Biochemist: What is the target, and where does the binder sit on it?

Structural biologist: It is a DUF1090 family protein from Enterobacteriaceae. The binder, a nanobody, is modelled against a largely helical surface with adjoining loops. Every structure and binding effect here, however believable, is computed rather than measured.

Biochemist: The target sequence is: MKRFLFILSTAFIFNTSFAAAPLPKDVQDFRNLAEECEHFAGEQDSDLDEQRQKELDASLQATCGKAVVQLKTLREKYKNDTALMKVINAYDF

The starting nanobody is: QLQLVESGGGLVQAGGSMRLSCAASRNVLLMYMGWHRQAPGKQRELVAKIFLGITDYADSVKGRFTISRDNTKNTVYLQMNSLKVEDTAVYYCAAESAVNGELYWGQGTQVTVSS

This is the structural model for those sequences.
Amino acid sequence: MKRFLFILSTAFIFNTSFAAAPLPKDVQDFRNLAEECEHFAGEQDSDLDEQRQKELDASLQATCGKAVVQLKTLREKYKNDTALMKVINAYDF
Amino acid sequence: QLQLVESGGGLVQAGGSMRLSCAASRNVLLMYMGWHRQAPGKQRELVAKIFLGITDYADSVKGRFTISRDNTKNTVYLQMNSLKVEDTAVYYCAAESAVNGELYWGQGTQVTVSS
Repeated sequence: MKRFLFILSTAFIFNTSFAAAPLPKDVQDFRNLAEECEHFAGEQDSDLDEQRQKELDASLQATCGKAVVQLKTLREKYKNDTALMKVINAYDF
Repeated sequence: QLQLVESGGGLVQAGGSMRLSCAASRNVLLMYMGWHRQAPGKQRELVAKIFLGITDYADSVKGRFTISRDNTKNTVYLQMNSLKVEDTAVYYCAAESAVNGELYWGQGTQVTVSS
């Protein structure tokens, strides 16, 4: 999951000329939030005790829940920008 | 493309327990994951769903069934306790994207509860 953020798969990085460097602030903020979401998602497994699971659920809701909203907004806003859409859609949600 | 594969179904006596699993072919973190069932001659109905730790259950299964997920395994579970004959159905795993509403289904697993 962590590989989707700014460093696209090798093939996709070679094909983008704009999305990798000067990202709009809303895309950069989304990317940071999506990275936090993926981080917390990677900590969720079946061995967590109840308190740790509750804390993790709260973190997932605070990061992943917000990322869903931003992703929807960005997809609509940048739907005609092929390079930015590749960056936005790099997260395998 | 997302593939969902159910397992764990079979024959069980009334009052017994069974655990279903649904393995996803990729990350399903931002998907509403759920279980539906279809009994013979009936329409498919929602049994349980989970999204980011928030769960919802059909009234007919509350207190008996528990949905859970393990994101490290891309897997969703349905623990079914105190099974009744009316729980007999094909159980389908479903995933719905929270982003675009796209809906994916597994092929189903038969659960048969004998009296």

Numbering runs sequentially along each chain, without an antibody scheme. How do the two meet?

Structural biologist: In the binder's first recognition loop, CDR1, Leu29 lies against target Cys37, Ala41 and Cys64, Leu30 lies against Cys64, Val68 and Phe93, and Asn27 hydrogen-bonds to the Asp92 backbone. Leu52 and Ile54 of CDR2 meet target Gln61, and framework Asn71 hydrogen-bonds to target Gln44. In CDR3, the Ala98 backbone bonds to target Lys72, while Val99 touches target Leu71.

Biochemist: What does p.Leu30Met, in CDR1, do?

Structural biologist: It comes out level in the prediction, so the parent sequence, meaning the best design so far, stays. Methionine touches target Cys64, Val68 and Phe93 just as leucine does, and here one hydrophobic side chain seems to serve as well as the other.

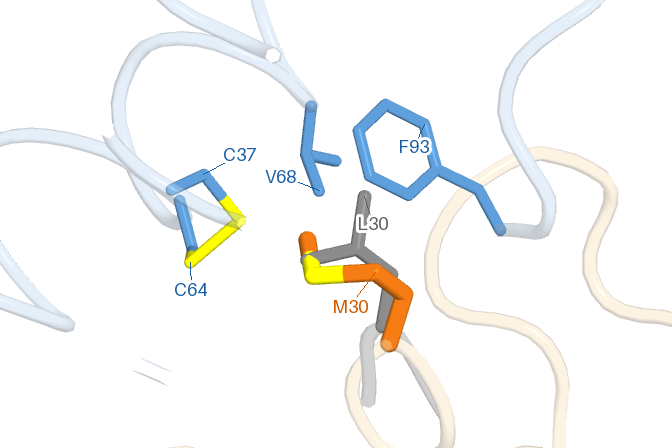
Substitution p.Leu30Met, with the old side chain gray, the new one orange, and target Cys37, Cys64, Val68 and Phe93 blue. Each close-up shows one of several predicted models, with close polar atoms joined by dashes; the text follows the consensus of the predictions, so the two can differ.

Biochemist: And p.Ile54Met, in CDR2?

Structural biologist: That variant underperforms in silico. Isoleucine rests against target Gln61, whereas with methionine the binder cannot be placed reliably. A stiffer, branched side chain may support that contact better.

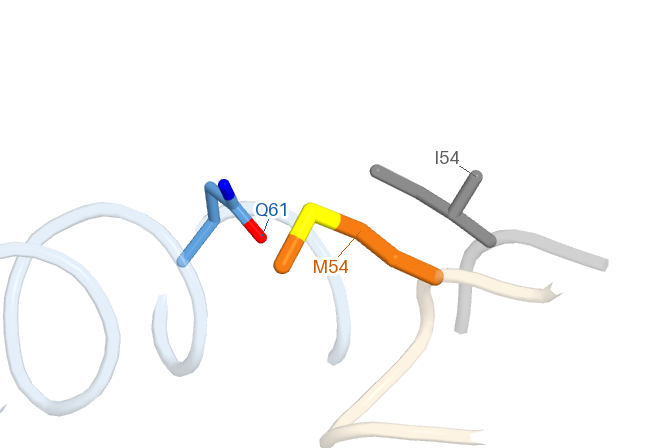
Substitution p.Ile54Met beside target Gln61.

Biochemist: What about p.Met31Tyr, in CDR1?

Structural biologist: It comes out ahead in the prediction and joins the parent sequence. Neither residue keeps a consistent contact with the target, so the contacts do not explain the gain.

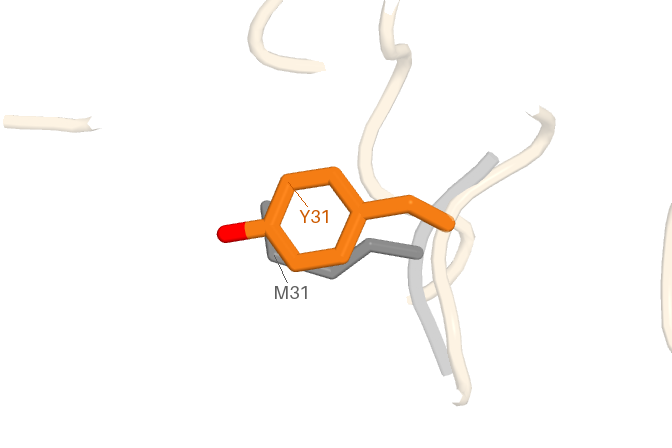
Substitution p.Met31Tyr, with no target residue near enough to draw.

Biochemist: How does p.Leu52Val fare in CDR2?

Structural biologist: It is predicted to weaken binding greatly. Leu52 nestles against target Leu60, Gln61 and Cys64, and its backbone hydrogen-bonds to Gln61. The variant has no dependable placement. Valine is a carbon shorter and may fail to reach that helical surface.

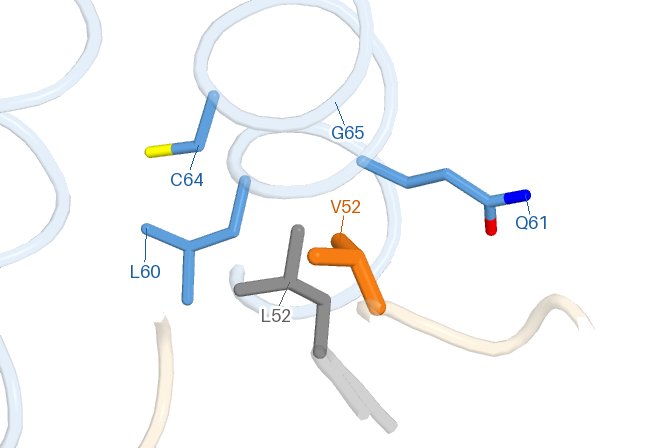
Substitution p.Leu52Val with target Leu60, Gln61, Cys64 and Gly65.

Biochemist: In CDR3, what follows from p.Ala98Trp?

Structural biologist: The modelled interface deteriorates sharply. Alanine only grazes target Val68 and Lys72, and no credible complex emerges with tryptophan. There is probably too little room for an indole ring.

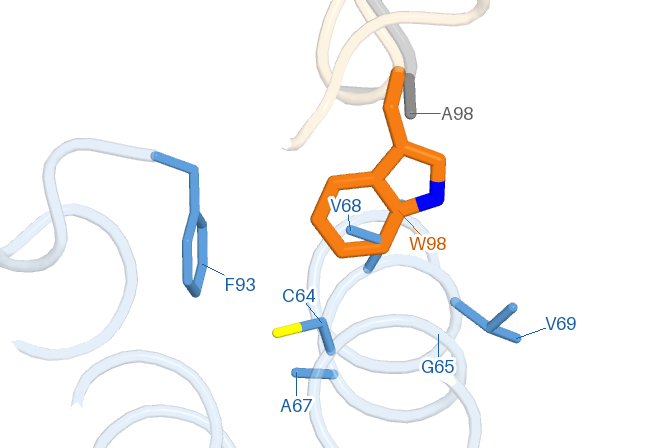
Substitution p.Ala98Trp laid onto the earlier design's pose, near target Cys64, Gly65, Val68 and Phe93.

Biochemist: What does p.Leu52Phe do?

Structural biologist: This variant is expected to be a much weaker binder. Leucine's fit against target Leu60, Gln61 and Cys64 gives way to an uncertain arrangement. Phenylalanine is also hydrophobic, which suggests that shape matters here.

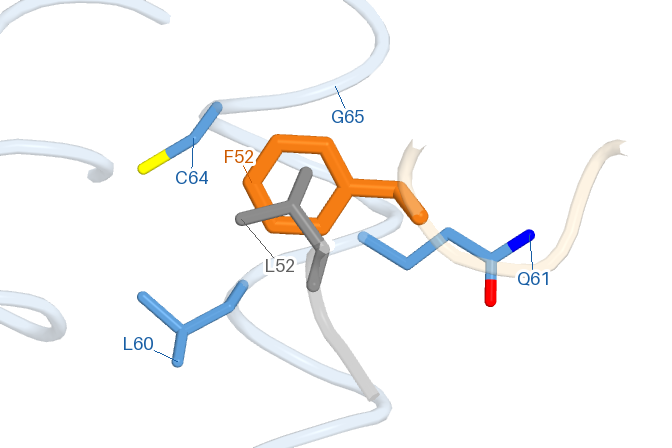
Substitution p.Leu52Phe with target Leu60, Gln61, Cys64 and Gly65.

Biochemist: And next door in CDR2, p.Gly53Pro?

Structural biologist: It falls far behind in the prediction. Glycine skims target Asp57 and Gln61, while the proline variant finds no clear position. Proline restricts the backbone and removes its amide hydrogen, so it could distort the loop carrying binder Leu52.

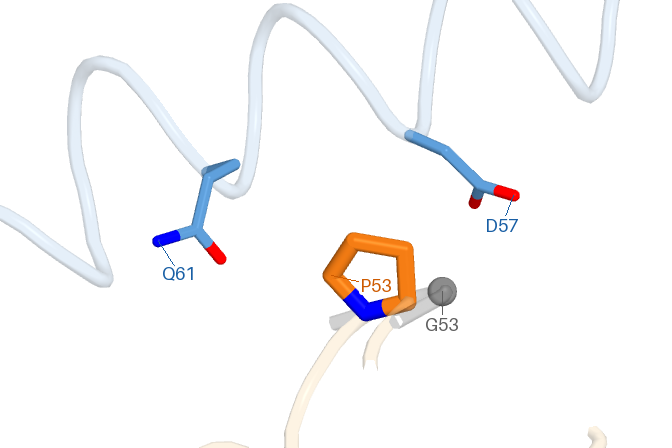
Substitution p.Gly53Pro near target Asp57 and Gln61.

Biochemist: How about p.Leu30Trp?

Structural biologist: It underperforms badly in silico. Leucine fits against target Cys64, Val68 and Phe93, but tryptophan leaves the docking unresolved. Its broad, rigid ring is probably more than this patch accommodates.

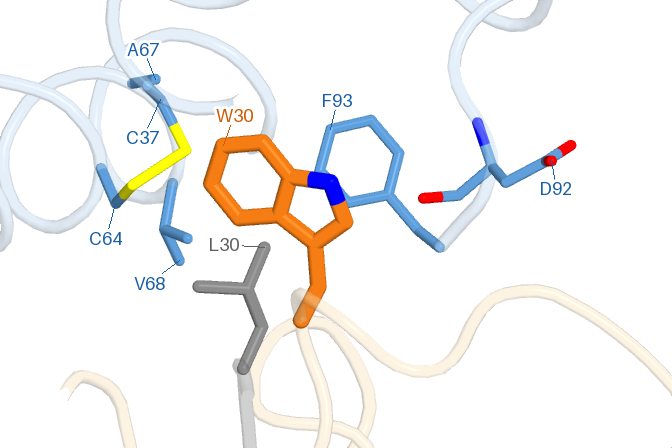
Substitution p.Leu30Trp among target Cys37, Cys64, Val68 and Phe93.

Biochemist: What happens with p.Leu29Asp, also in CDR1?

Structural biologist: Binding is predicted to weaken substantially. In this parent sequence Leu29 leans on target Ala41, and the variant yields no trustworthy complex. Aspartate would put a charge against a nonpolar surface, where shedding its water is likely to be costly.

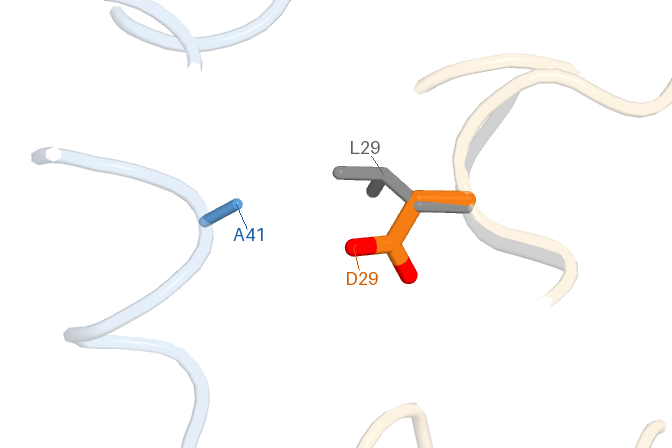
Substitution p.Leu29Asp laid onto the earlier design's pose, beside target Ala41.

Biochemist: And p.Asn100Thr, in CDR3?

Structural biologist: The modelled interface improves, and Thr100 is carried forward alongside Tyr31. Asparagine has no lasting target contact, whereas threonine just brushes target Arg75. That may help, though so light a touch is an incomplete explanation.

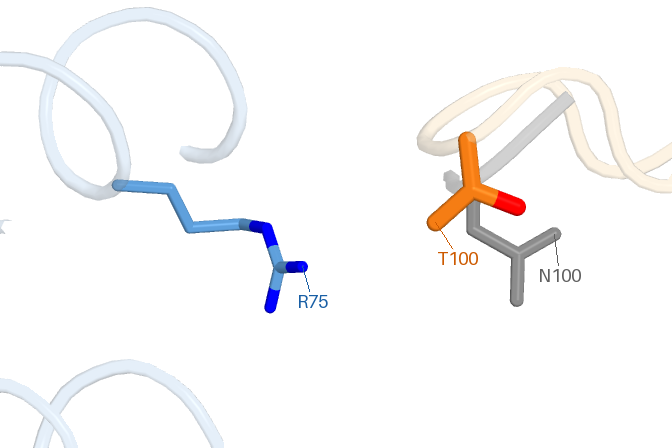
Substitution p.Asn100Thr beside target Arg75.

Biochemist: What does the neighbouring p.Val99Trp do?

Structural biologist: It comes out behind in the prediction. Valine touches target Leu71. Tryptophan spreads across target Phe30, Ala67, Val68, Leu71 and Phe93, hydrogen-bonds to the Tyr91 backbone, and bonds through its own backbone to Arg75. Binder Leu29, Leu30 and Ala98 also gain packing. However, binder Arg26 loses its salt bridge to target Asp92, and binder Asn27 loses its hold on Asp92 and Phe93. Those losses may outweigh the added surface.

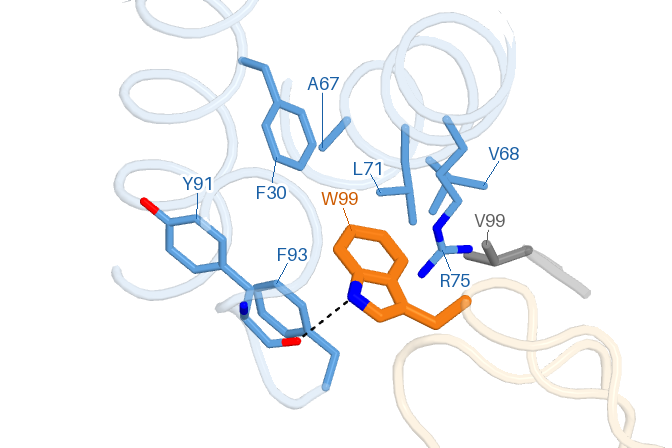
Substitution p.Val99Trp with target Phe30, Val68, Leu71, Arg75, Tyr91 and Phe93.

Biochemist: Further along CDR3, what about p.Leu103Val?

Structural biologist: The prediction is essentially unchanged, and the parent sequence stays. Neither side chain engages the target steadily. Binder Asn71 picks up a contact with target Ala41, to no evident benefit.

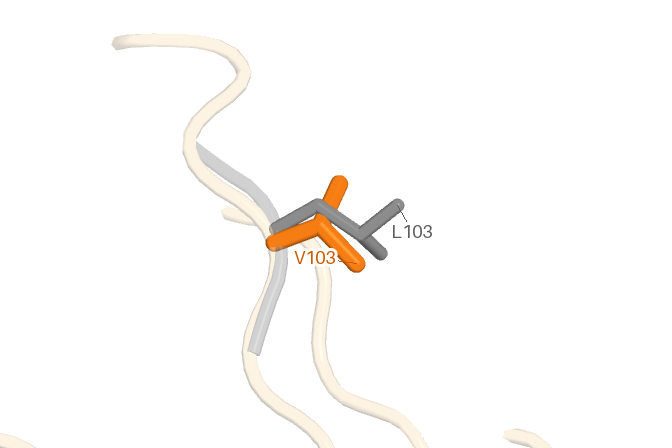
Substitution p.Leu103Val, with no target residue within drawing range.

Biochemist: And p.Met33Val, in CDR1?

Structural biologist: It performs about the same in silico and is not kept. Neither methionine nor valine has a persistent target partner, which fits the lack of effect.

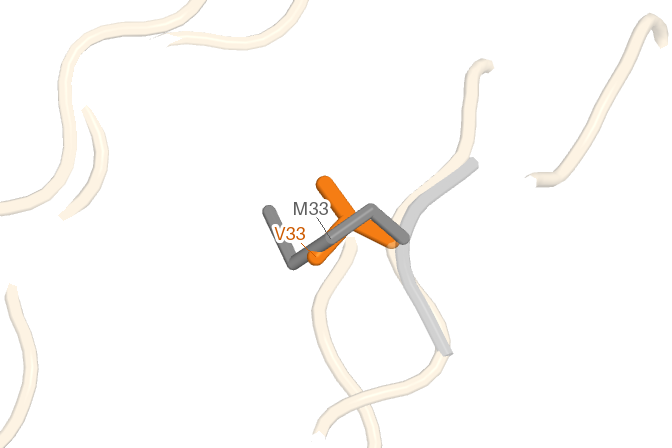
Substitution p.Met33Val, with no target residue close enough to show.

Biochemist: How does p.Ala98Trp fare now that the parent sequence has Thr100?

Structural biologist: Again it comes out far behind in the prediction. Alanine's glancing contact with target Val68 and Lys72 gives way to an undefined binding position. The nearby threonine apparently does nothing to make room.

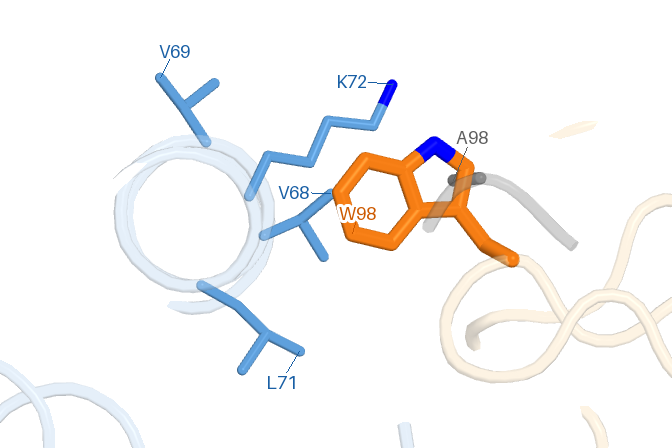
Substitution p.Ala98Trp with target Val68, Val69, Leu71 and Lys72.

Biochemist: What about p.Leu52Ile?

Structural biologist: The modelled interface deteriorates severely. Leucine holds target Gln61 and Cys64, with its backbone bond to Gln61, yet its isomer gives no reliable complex. Size is unchanged, so branching next to the backbone, as in valine, may be the difficulty.

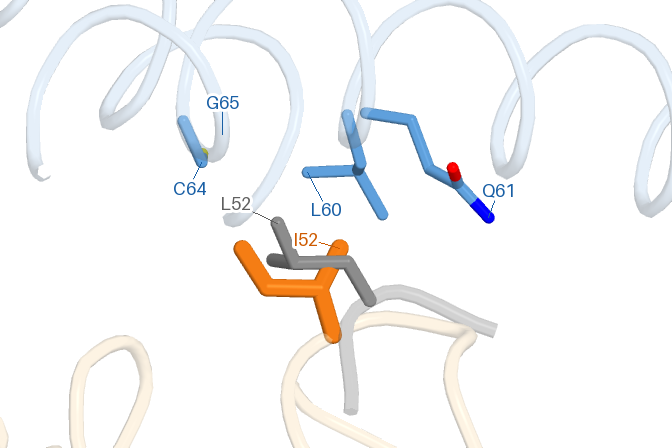
Substitution p.Leu52Ile with target Leu60, Gln61, Cys64 and Gly65.

Biochemist: What comes of p.Gly53Tyr?

Structural biologist: It is expected to be a far weaker binder. Where glycine lightly meets target Asp57 and Gln61, tyrosine presses against Asp57 and hydrogen-bonds to it. But the nanobody shifts. Its Val99 gains a backbone bond to target Arg75, while its Arg26 and Asn27 let go of target Asp92, and Asn27 of Phe93 too. Taken with proline, this suggests that the loop needs glycine's smallness or flexibility.

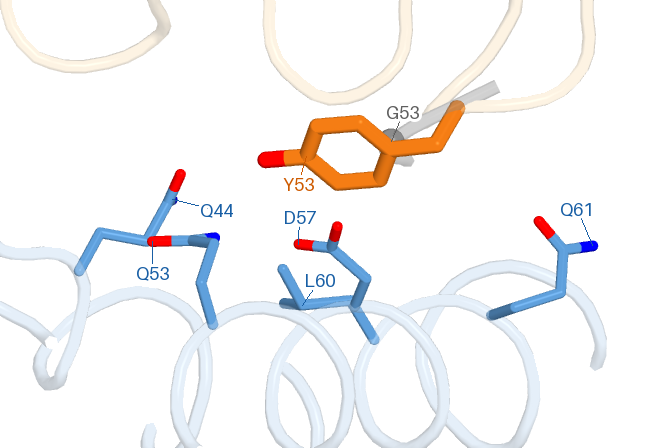
Substitution p.Gly53Tyr with target Gln44, Gln53, Asp57, Leu60 and Gln61.

Biochemist: And p.Leu30Met on the current parent sequence?

Structural biologist: This time it is predicted to strengthen binding, and it is retained. Here Leu30 touches only target Val68 and Phe93, and methionine adds Cys64. Binder Val99 also gains target Arg75, although binder Asn27 and Leu29 lose Phe93. In the starting design leucine already reaches Cys64, which may be why the same substitution makes no difference there.

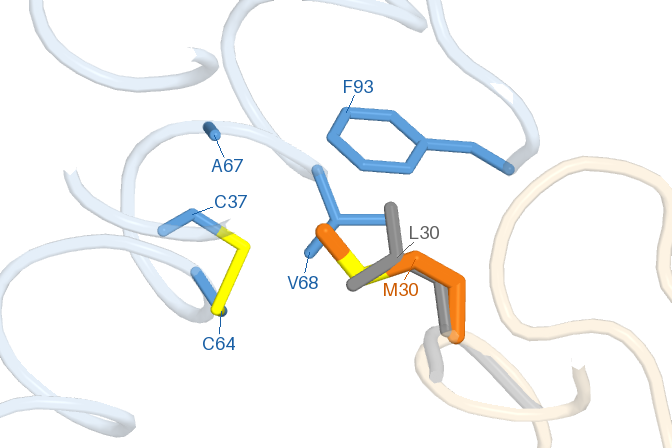
Substitution p.Leu30Met among target Cys37, Cys64, Ala67, Val68 and Phe93.

Biochemist: How does p.Leu52His do?

Structural biologist: It underperforms by a wide margin in silico. Leucine's contacts with target Gln61 and Cys64 have no clear counterpart, since the variant's placement is uncertain. A flat, polar imidazole is presumably a poor replacement for that aliphatic packing.

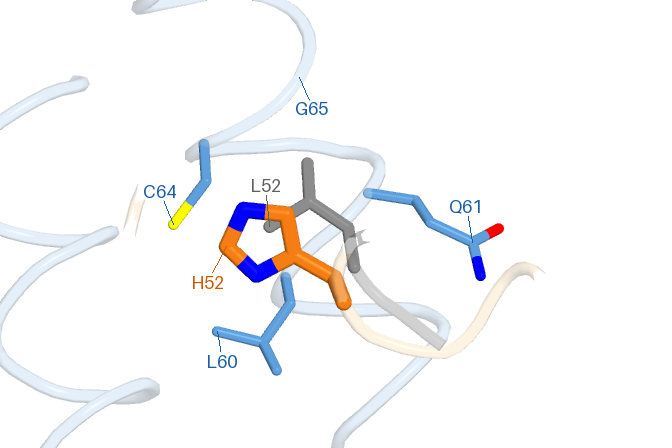
Substitution p.Leu52His laid onto the earlier design's pose, with target Leu60, Gln61, Cys64 and Gly65.

Biochemist: And p.Met30Ile?

Structural biologist: That variant comes out behind in the prediction. Isoleucine keeps target Val68 and Phe93 but misses Cys64. Binder Asn27 and Leu29 gain packing, while binder Asn71 loses its packing and backbone bond with target Gln44, and binder Val99 loses target Arg75. Methionine's longer, unbranched chain seems to span the patch better.

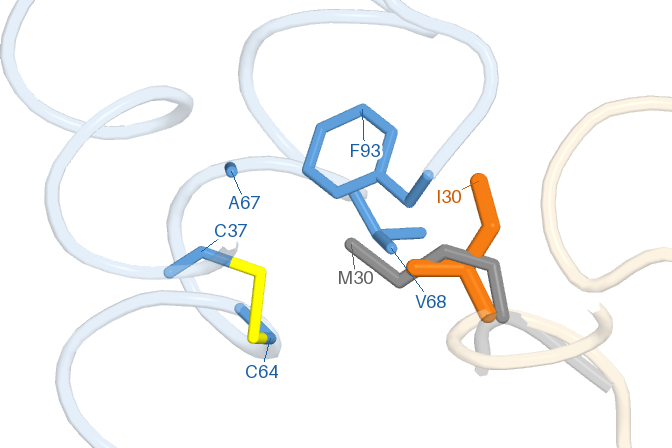
Substitution p.Met30Ile among target Cys37, Cys64, Ala67, Val68 and Phe93.

Biochemist: Which design ranks highest overall?

Structural biologist: The one combining p.Leu30Met, p.Met31Tyr and p.Asn100Thr. It far outperforms the start in silico, and its interface is predicted with confidence.

Its sequence is: QLQLVESGGGLVQAGGSMRLSCAASRNVLMYYMGWHRQAPGKQRELVAKIFLGITDYADSVKGRFTISRDNTKNTVYLQMNSLKVEDTAVYYCAAESAVTGELYWGQGTQVTVSS

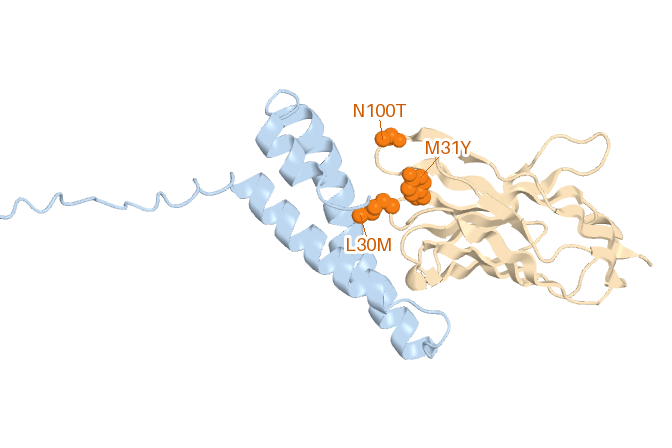
The whole final complex, with the target pale blue, the binder pale orange, and side chains that differ from the start as orange spheres.

Biochemist: So what does this target want from a binder?

Structural biologist: The predictions favor closely fitted hydrophobic side chains around target Cys64. Binder Leu29 covers Ala41 and Cys64, Met30 spans Cys64, Val68 and Phe93, and Leu52 meets Gln61 and Cys64, where valine, isoleucine, phenylalanine and histidine all do far worse. They also favor binder Ile54 against target Gln61, and a compact Val99 against target Leu71 and Arg75. Binder Tyr31 and Thr100 are preferred too, for reasons the contacts leave largely open.

Polar contacts surround that centre. Binder Arg26 pairs with target Asp92, and framework Asp70, Asn71 and Thr72 engage the target loop from Gln44 to Ser46, although no variant tests these positions directly.

The predictions argue against aspartate at binder position 29, tryptophan at 30, 98 or 99, and proline or tyrosine in place of Gly53. They also disfavor bulky side chains that gain local contacts while pulling CDR1 away from target Asp92.